# Side-chain swaps in an antibody against a DRBM domain-containing protein

The target was a DRBM domain-containing protein from an unclassified Peniophora.

Target sequence: MSEQVPKFSDSIDYIVRLHNYLSRIKQVDKFEWVCSVSGAANNHIHTAQAKLNGEVIAIGTGSARNVAKRLAAYDALSKLEPGQLV

Starting antibody Fv, numbered sequentially along each chain: VH: QVQLQESGPGLVKPSETLSVTCTVSGGVLGISGFNWGWIRQPPGKGLEWIGSIYSDGKTYYNPSLKSRVTISVDTSKNQFSLKLSSVTAADTAVYYCARELQVRERGSPEGFSIIFDHWGQGTLVTVSS VL: DIQMTQSPSTLSASVGDSVTITCRASQSINSDLAWYQQKPGKAPKLLIYKASILDSGVPSRFSGSGSGTEFTLTISSLQPDDFATYYCQQDYSVSRTFGQGTKLEIK

Predicted structure:
């Protein structure tokens, strides 16, 4: 089967890497973040959806908006740029 | 938007193999990078997960059906298929294909729950002599 | 296998009512639960995932809660479009299972 996808790393700025990848393939204008907050007032859940050309391709959740976005960006990169995650 | 369409035989004789194919179109990534599932619904009854094929090629099957199920993918055609062998009248159902999307979260190597976020419209397969 | 049990099996209500549907898991599934809506002759539609997160475009009158073994779907201020069958589904294990369904009927 194919190579294992690299594990998520706290030291990598996946949000910036995703932006740079999308810029390289000229798709930045078709990409958007859709972010939301849910859960109890003392335990918010942030959700980030990576949408490309109107399609949700990755979802992340976490205790903060950027935590959710970093996870979604990691997942989006693993789908868009196979074998190139570091 | 991603669209899924099932195509199947309509009618299958008992003891034969049921075969259904799902064609994926309109998505930005096609079949790659996602998991894909088969779910069935006997007329007037509830939903039953049959099995899934993951983006790494691994398959997982409902234990009650495992001995009779094969799921495969043809990336060149953006298709994945279900084969169910030795069918009986109990296998009469609407067969749905669906995309599985991961919901990533911190602190888990699997890191996610898996949701069926896009479904085909379903195809009825009747098992009858 | 993780068994998912919904209650009630059938629920009658009027437009404008609020209703609650319950889903119970045979073991803890943390928050790995989704809710689907299905109308006759149509495929299921995702409403809620991770027990409480609304899918994009789902009206805010839908809400989900719970963790562990007990989960609820609440629909406030019912609209005519909400009369359908609702299914919960766990994805805590690879062997996903659905509840048997709750049919919400107009009174």
């Amino acid at each position: 089967m194919s190579e294992q996808v690299p594990k998520f790393s706290d030291s990598i700025d996946y949000i910036v890497r995703l932006h740079n990848y999308l810029s390289r393939i000229k798709q930045v204008d078709k990409f958007e973040w859709v972010c939301s907050v849910s859960g109890a007032a003392n335990n918010h859940i942030h959700t980030a959806q990576a949408k490309l050309n109107g399609e949700v391709i990755a979802i992340g959740t976490g205790s903060a908006r950027n935590v959710a976005k970093r996870l979604a960006a990691y997942d989006a990169l693993s789908k868009l740029e196979p074998g190139q995650l570091v | 938007q991603v669209q899924l369409q099932e195509s199947g035989p309509g009618l299958v004789k008992p003891s034969e193999t049921l075969s259904v194919t799902c064609t994926v179109s309109g998505g930005v990534l096609g079949i790659s990078g996602f998991n894909w599932g088969w779910i069935r619904q006997p007329p007037g009854k509830g939903l039953e997960w049959i099995g899934s094929i993951y983006s790494d090629g691994k398959t997982y099957y409902n234990p009650s059906l495992k001995s009779r199920v094969t799921i495969s993918v043809d990336t060149s055609k953006n298709q994945f298929s279900l084969k169910l062998s030795s069918v009986t009248a109990a296998d009469t159902a609407v067969y749905y294909c669906a995309r599985e999307l991961q919901v990533r979260e911190r602190g888990s190597p699997e890191g996610f729950s898996i949701i069926f976020d896009h479904w085909g419209q379903g195809t009825l397969v009747t098992v009858s002599s | 296998d993780i068994q998912m049990t919904q209650s009630p099996s059938t629920l009658s209500a009027s437009v404008g009512d609020s209703v609650t549907i319950t889903c119970r898991a045979s073991q803890s599934i943390n928050s790995d639960l989704a809710w689907y809506q299905q109308k006759p002759g149509k495929a299921p539609k995702l409403l809620i995932y991770k027990a409480s997160i609304l899918d994009s475009g789902v009206p805010s009158r839908f809400s989900g809660s719970g963790s562990g073994t007990e989960f609820t779907l609440t629909i406030s201020s019912l609209q005519p479009d909400d009369f359908a069958t609702y299914y919960c589904q766990q994805d805590y294990s690879v062997s996903r299972t659905f509840g048997q369904g709750t049919k919400l009927e107009i009174k």

All structures and binding outcomes here were predicted by computer, not measured.

## Mutant 1

With VH V28→L + L29→Y + L101→Y + V103→T, the binder was predicted to bind far less readily than the starting design, which remained the current lead. In CDR-H1, V28 had rested on target L52, and L29 on target I57, K79 and L80. In CDR-H3, L101 and V103 had covered target I59. The mutant could not be placed reliably. Bulkier or more polar groups may have suited this largely nonpolar surface poorly, but no single swap could be blamed.

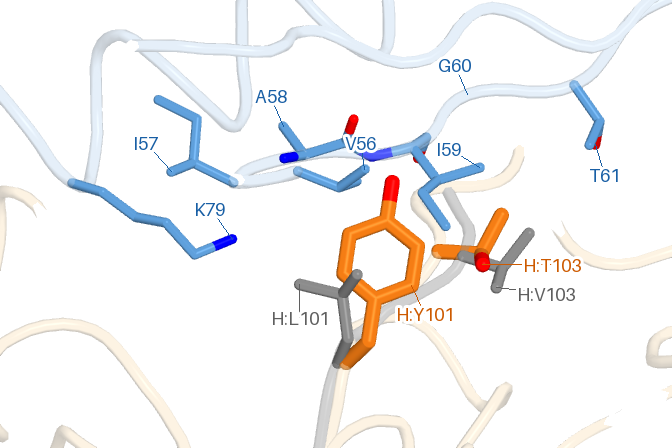
VH L101→Y + V103→T laid onto the earlier pose, with old side chains gray, new ones orange, and target residues including I57 and I59 blue. Only one of the repeated predictions is pictured each time, with dashes for its possible hydrogen bonds; the description keeps to bonds found in a majority of the models.

## Mutant 2

In the presence of VH G27→I + L101→F + Q102→R + R106→Y, predicted binding was greatly diminished. In the current lead, VH L101 lay against target I57 and I59, and VH R106 formed a salt bridge with target D10, while VH G27 and Q102 only grazed the surface. No trustworthy pose emerged to show which change mattered.

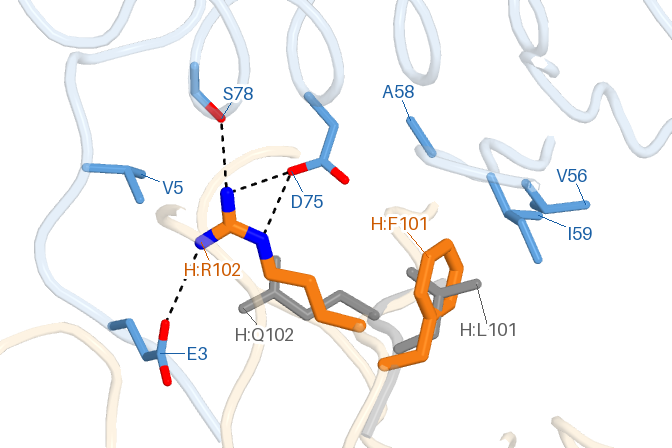
VH L101→F + Q102→R, with target V56, I59, D75 and S78.

## Mutant 3

VH G33→Y + F34→L rendered the modelled binder less sticky toward the target. In CDR-H1, G33 had brushed target K79, whereas the tyrosine leaned on target P82. VH L34 kept the phenylalanine's contact with K79 but not with I57. The new packing may have been a poor trade, although the two effects could not be separated.

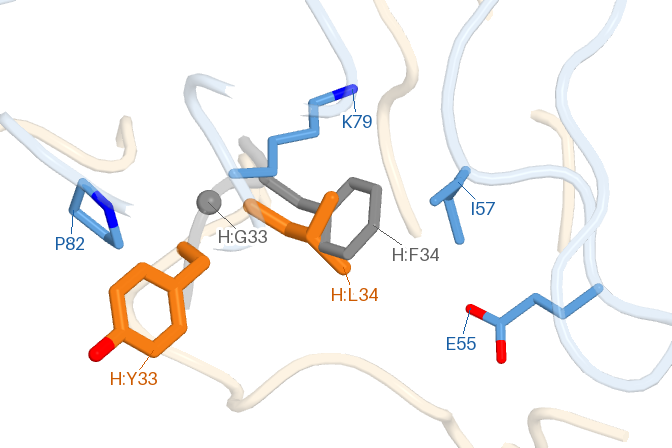
VH G33→Y + F34→L, with target E55, I57, K79 and P82.

## Mutant 4

Carrying VH L29→V alone, the binder was expected to bind far less readily. Leucine had spanned target I57 on a strand and K79 and L80 on a helix, whereas valine made no lasting contact. Valine is also hydrophobic, but it is shorter and branches nearer the backbone, so it probably lacked the reach.

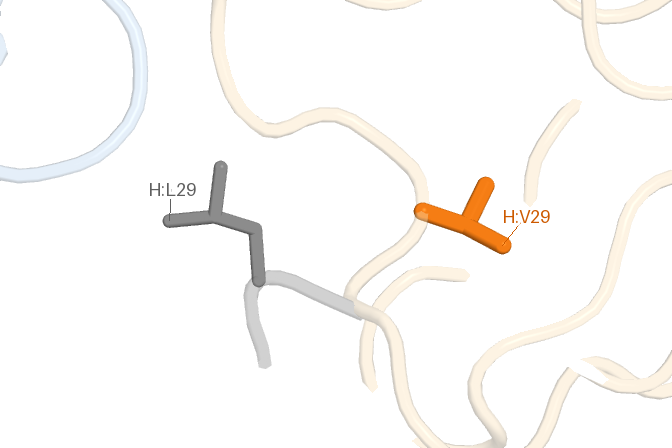
VH L29→V, with the old binder laid onto the new pose and no target residue near enough to draw.

## Mutant 5

With VL D55→G present, computed binding appeared essentially unaffected, and the swap was not kept. This CDR-L2 aspartate had only skimmed target Q49, and glycine had no stable partner. So marginal a contact probably contributed little.

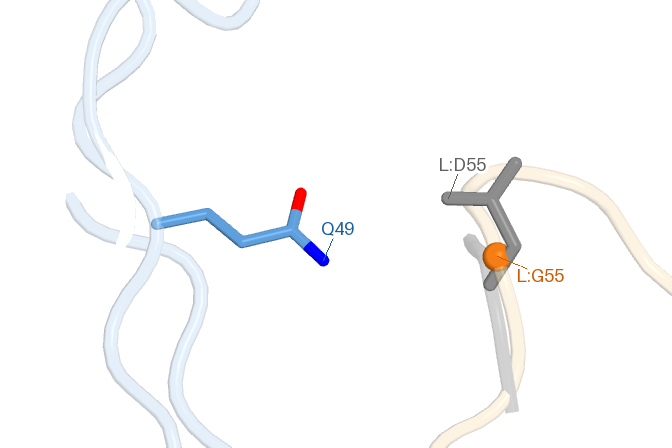
VL D55→G, with target Q49.

## Mutant 6

VH Q102→R + E110→D made the binder stickier in the prediction, and this mutant became the current lead. In CDR-H3, Q102 had scarcely reached target I59 and D75. Arginine formed a salt bridge with D75 on the helix, despite the positive charge of target K79 nearby. VH position 110 had no steady contact before or after, so the bridge was the likelier explanation, though it was not tested alone.

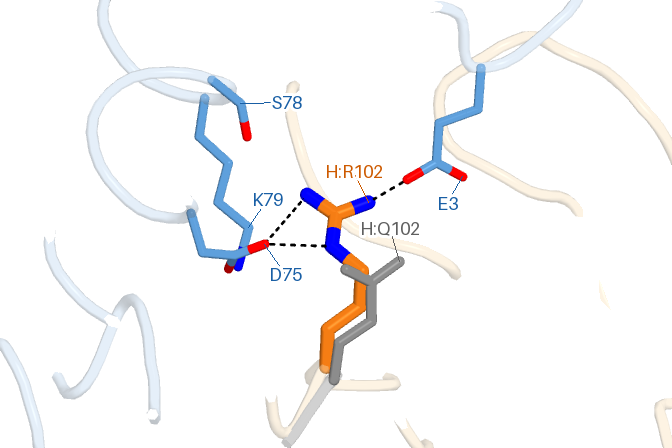
VH Q102→R, with target D75, S78 and K79.

## Mutant 7

After VH R99→G, the binder was predicted to engage the target far less readily. This CDR-H3 arginine had made a salt bridge with target E55 and a hydrogen bond to the backbone of target V56. Glycine has no side chain to supply either, and no dependable pose was found, suggesting that R99 anchored the loop to the strand.

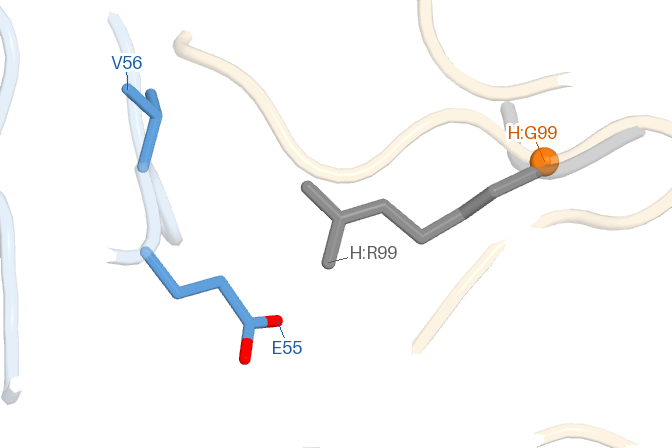
VH R99→G laid onto the earlier pose, with target E55 and V56.

## Mutant 8

In the presence of VH L29→F, modelled binding was diminished. In the current lead, leucine touched target I57 and K79; phenylalanine kept I57 but exchanged K79 for L80. Together with the valine result, this suggested that the site favored leucine's particular size and shape over either a shorter branch or a flat ring.

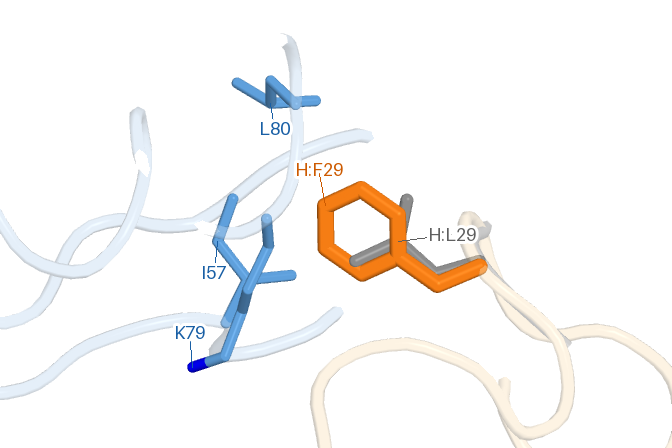
VH L29→F, with target I57, K79 and L80.

## Mutant 9

VH G27→P + F34→Y + R102→M + VL S56→T left the binder less sticky by computation. VH Y34 gained a hydrogen bond to target E55, and VL T56 one to target Q49, while VH P27 stayed as peripheral as the glycine. However, methionine gave up the salt bridge to target D75, and VH L101 slipped off target I57. Those losses may have outweighed the new hydrogen bonds.

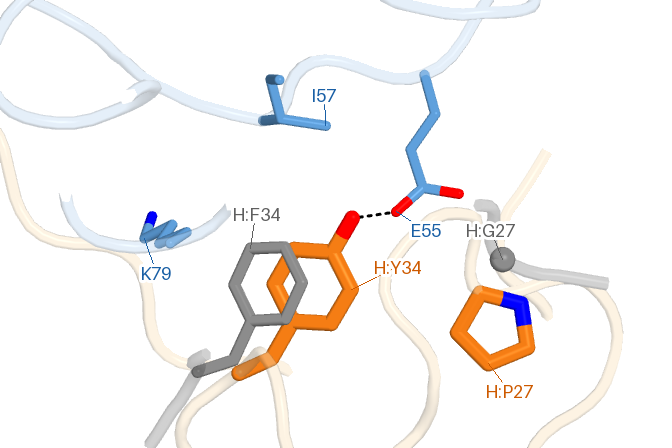
VH G27→P + F34→Y, with target E55, I57 and K79.

## Mutant 10

Given VH F34→H, the binder was predicted to bind about as before, so the current lead stood. Phenylalanine had pressed against target I57 and K79, which the more polar histidine only brushed. Meanwhile, VH L29 picked up target L80 and VH R102 hydrogen-bonded to target S78, perhaps making up the difference.

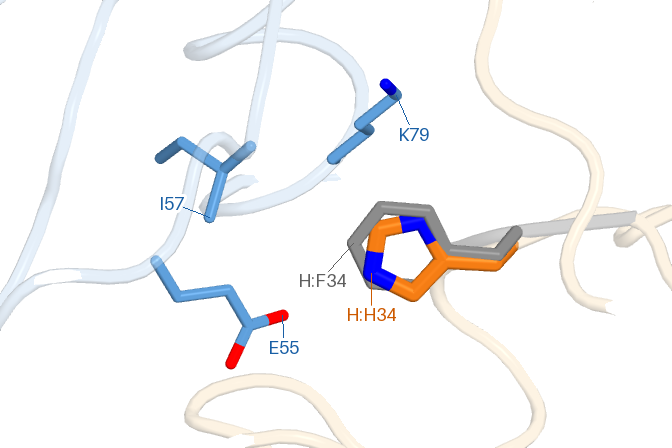
VH F34→H, with target E55, I57 and K79.

## Mutant 11

With VH L29→I + S55→N + R102→I + VL Y49→A in place, predicted binding fell sharply. The swaps reshaped the sensitive VH position 29, removed the charge paired with target D75, and cut away a VL framework ring that had rested on target I59. VH S55 had made no regular contact. Several losses may have added up, but the mutant's pose was too uncertain to tell.

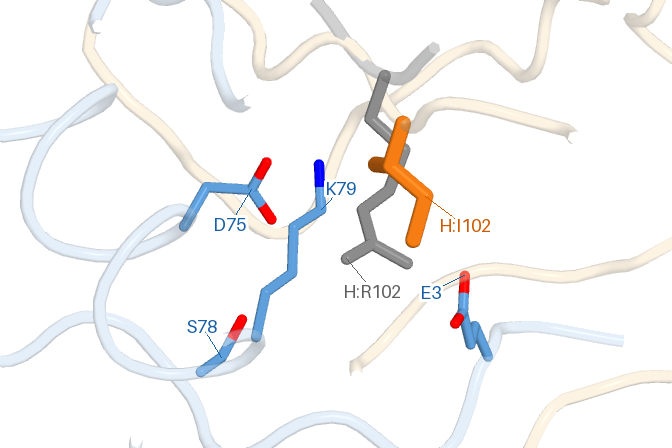
VH R102→I, with target D75, S78 and K79.

## Mutant 12

VH G33→D rendered the binder less sticky in the model. Aspartate lay against target K79, which glycine had hardly reached, but formed no salt bridge with it. VH L101 also gained target V56, so the contacts did not explain the decline. One possibility was the cost of drawing a charge out of water without pairing it.

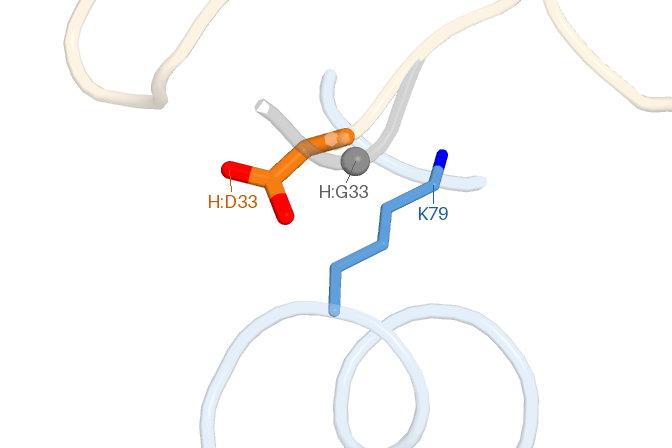
VH G33→D, with target K79.

## Mutant 13

Bearing VH R106→H, the binder was expected to bind much as before, and the swap was set aside. The CDR-H3 arginine's salt bridge with target D10 disappeared. Histidine instead settled against target G62 and V67, and its backbone hydrogen-bonded to that of target T61. The two arrangements seemed roughly equivalent, implying that the bridge was replaceable.

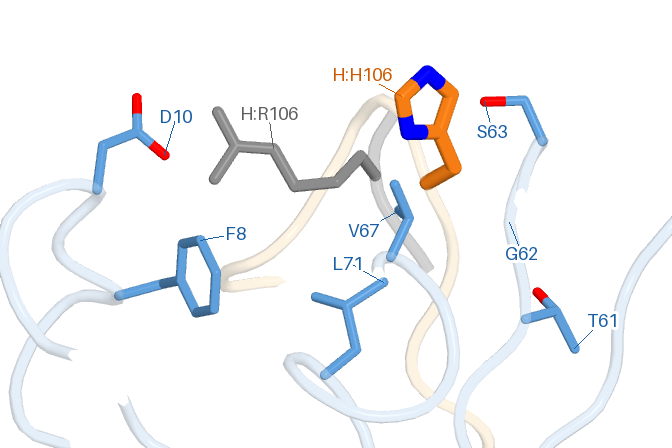
VH R106→H, with target D10, T61, G62 and V67.

## Mutant 14

In the presence of VH E105→S, computed binding appeared enhanced, and this mutant became the current lead. Glutamate and serine both made only glancing contact with target T61 and L71, leaving the gain unexplained by contacts. A small, neutral residue may have been easier to accommodate where CDR-H3 ran alongside the target strand.

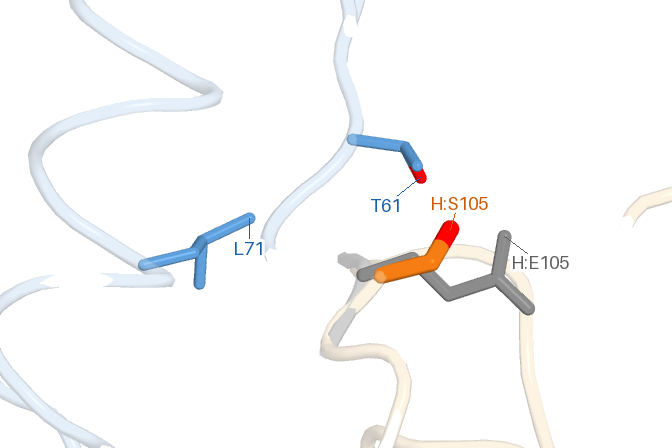
VH E105→S, with target T61 and L71.

## Mutant 15

VH S32→K made the modelled binder neither clearly more nor less sticky, and was not carried forward. The CDR-H1 serine had no consistent partner, while the longer lysine reached target Q84. Restraining such a flexible side chain may have cost about as much as the contact returned.

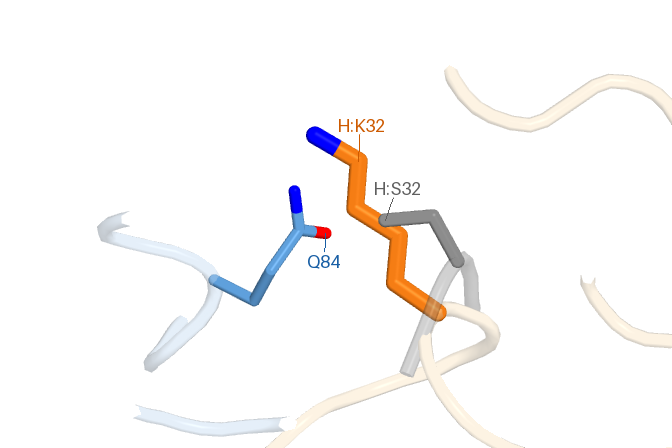
VH S32→K, with target Q84.

## Mutant 16

With VH G33→F + D56→S + R106→E + D110→N, the binder was predicted to bind more readily, and it became the current lead. Where glycine had only grazed target K79, VH F33 nestled against target I57, K79 and L80, and its backbone hydrogen-bonded to K79. VH L29 and F34 both lost K79, while L29 gained L80.

VH E106 gave up the salt bridge to target D10 but also removed a positive charge from beside target R70. It paired backbones with target T61, hydrogen-bonded to both the side chain and backbone of target S63, and touched target V67.

Unlike the aspartate before it, VH N110 engaged target K7 and the backbone of F8. In CDR-H2, VH D56→S lost a backbone hydrogen bond to target S2. Fuller nonpolar packing and less charge repulsion plausibly helped, but no swap could be credited individually.

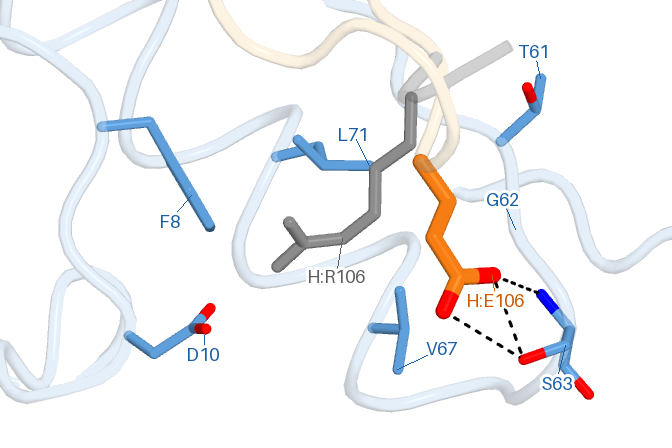
VH R106→E, with target D10, T61, S63 and V67.

## Mutant 17

With VH G27→S present, predicted binding appeared about the same, and the current lead was retained. Serine turned a faint contact with target E55 into a hydrogen bond. VH V2 and F34 also gained packing against E55 as VH V28 lost it, so contacts may have been redistributed more than strengthened.

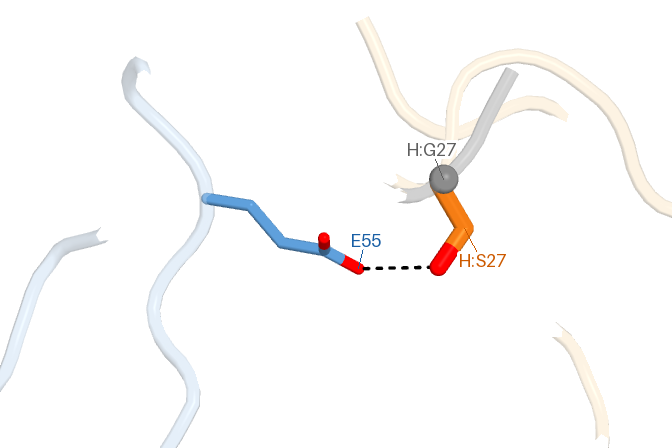
VH G27→S, with target E55.

## The resulting design and what the target favored

The best design was mutant 16, predicted to bind far better than the start. It carried VH G33→F + D56→S + Q102→R + E105→S + R106→E + E110→N, the last by way of aspartate. VL was unchanged.

Final sequences: VH: QVQLQESGPGLVKPSETLSVTCTVSGGVLGISFFNWGWIRQPPGKGLEWIGSIYSSGKTYYNPSLKSRVTISVDTSKNQFSLKLSSVTAADTAVYYCARELRVRSEGSPNGFSIIFDHWGQGTLVTVSS VL: DIQMTQSPSTLSASVGDSVTITCRASQSINSDLAWYQQKPGKAPKLLIYKASILDSGVPSRFSGSGSGTEFTLTISSLQPDDFATYYCQQDYSVSRTFGQGTKLEIK

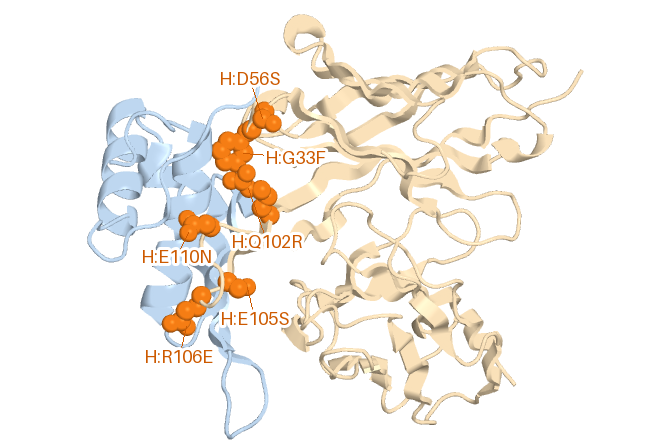
The whole final complex, with the target pale blue, the binder pale orange, and side chains that differ from the start as orange spheres.

The predictions favored nonpolar cover over target L52, I57, I59 and L80, supplied by VH V28, L29, F33, F34, L101 and V103, together with VL Y49. Leucine was the best residue tried at VH 29, whereas VH 34 tolerated histidine. Phenylalanine at VH 33 was supported only as part of a combination.

Beside that patch, they favored arginines facing the target's acids: VH R99 at E55, and VH R102 and R104 at D75. CDR-H3 also paired its backbone with target I59 and T61 through VH R104 and E106. Between those two, serine was preferred to glutamate at VH 105. VH 106 did not need a positive charge, and VH N110 extended the interface to target K7 and F8.

The predictions argued against removing the VH R99 side chain, shortening or enlarging VH L29, and placing aspartate at VH 33. Combinations that replaced VH L101 or R102 also fared poorly. An extra contact at the margins, as from VH 27 or 32, was not enough to improve predicted binding.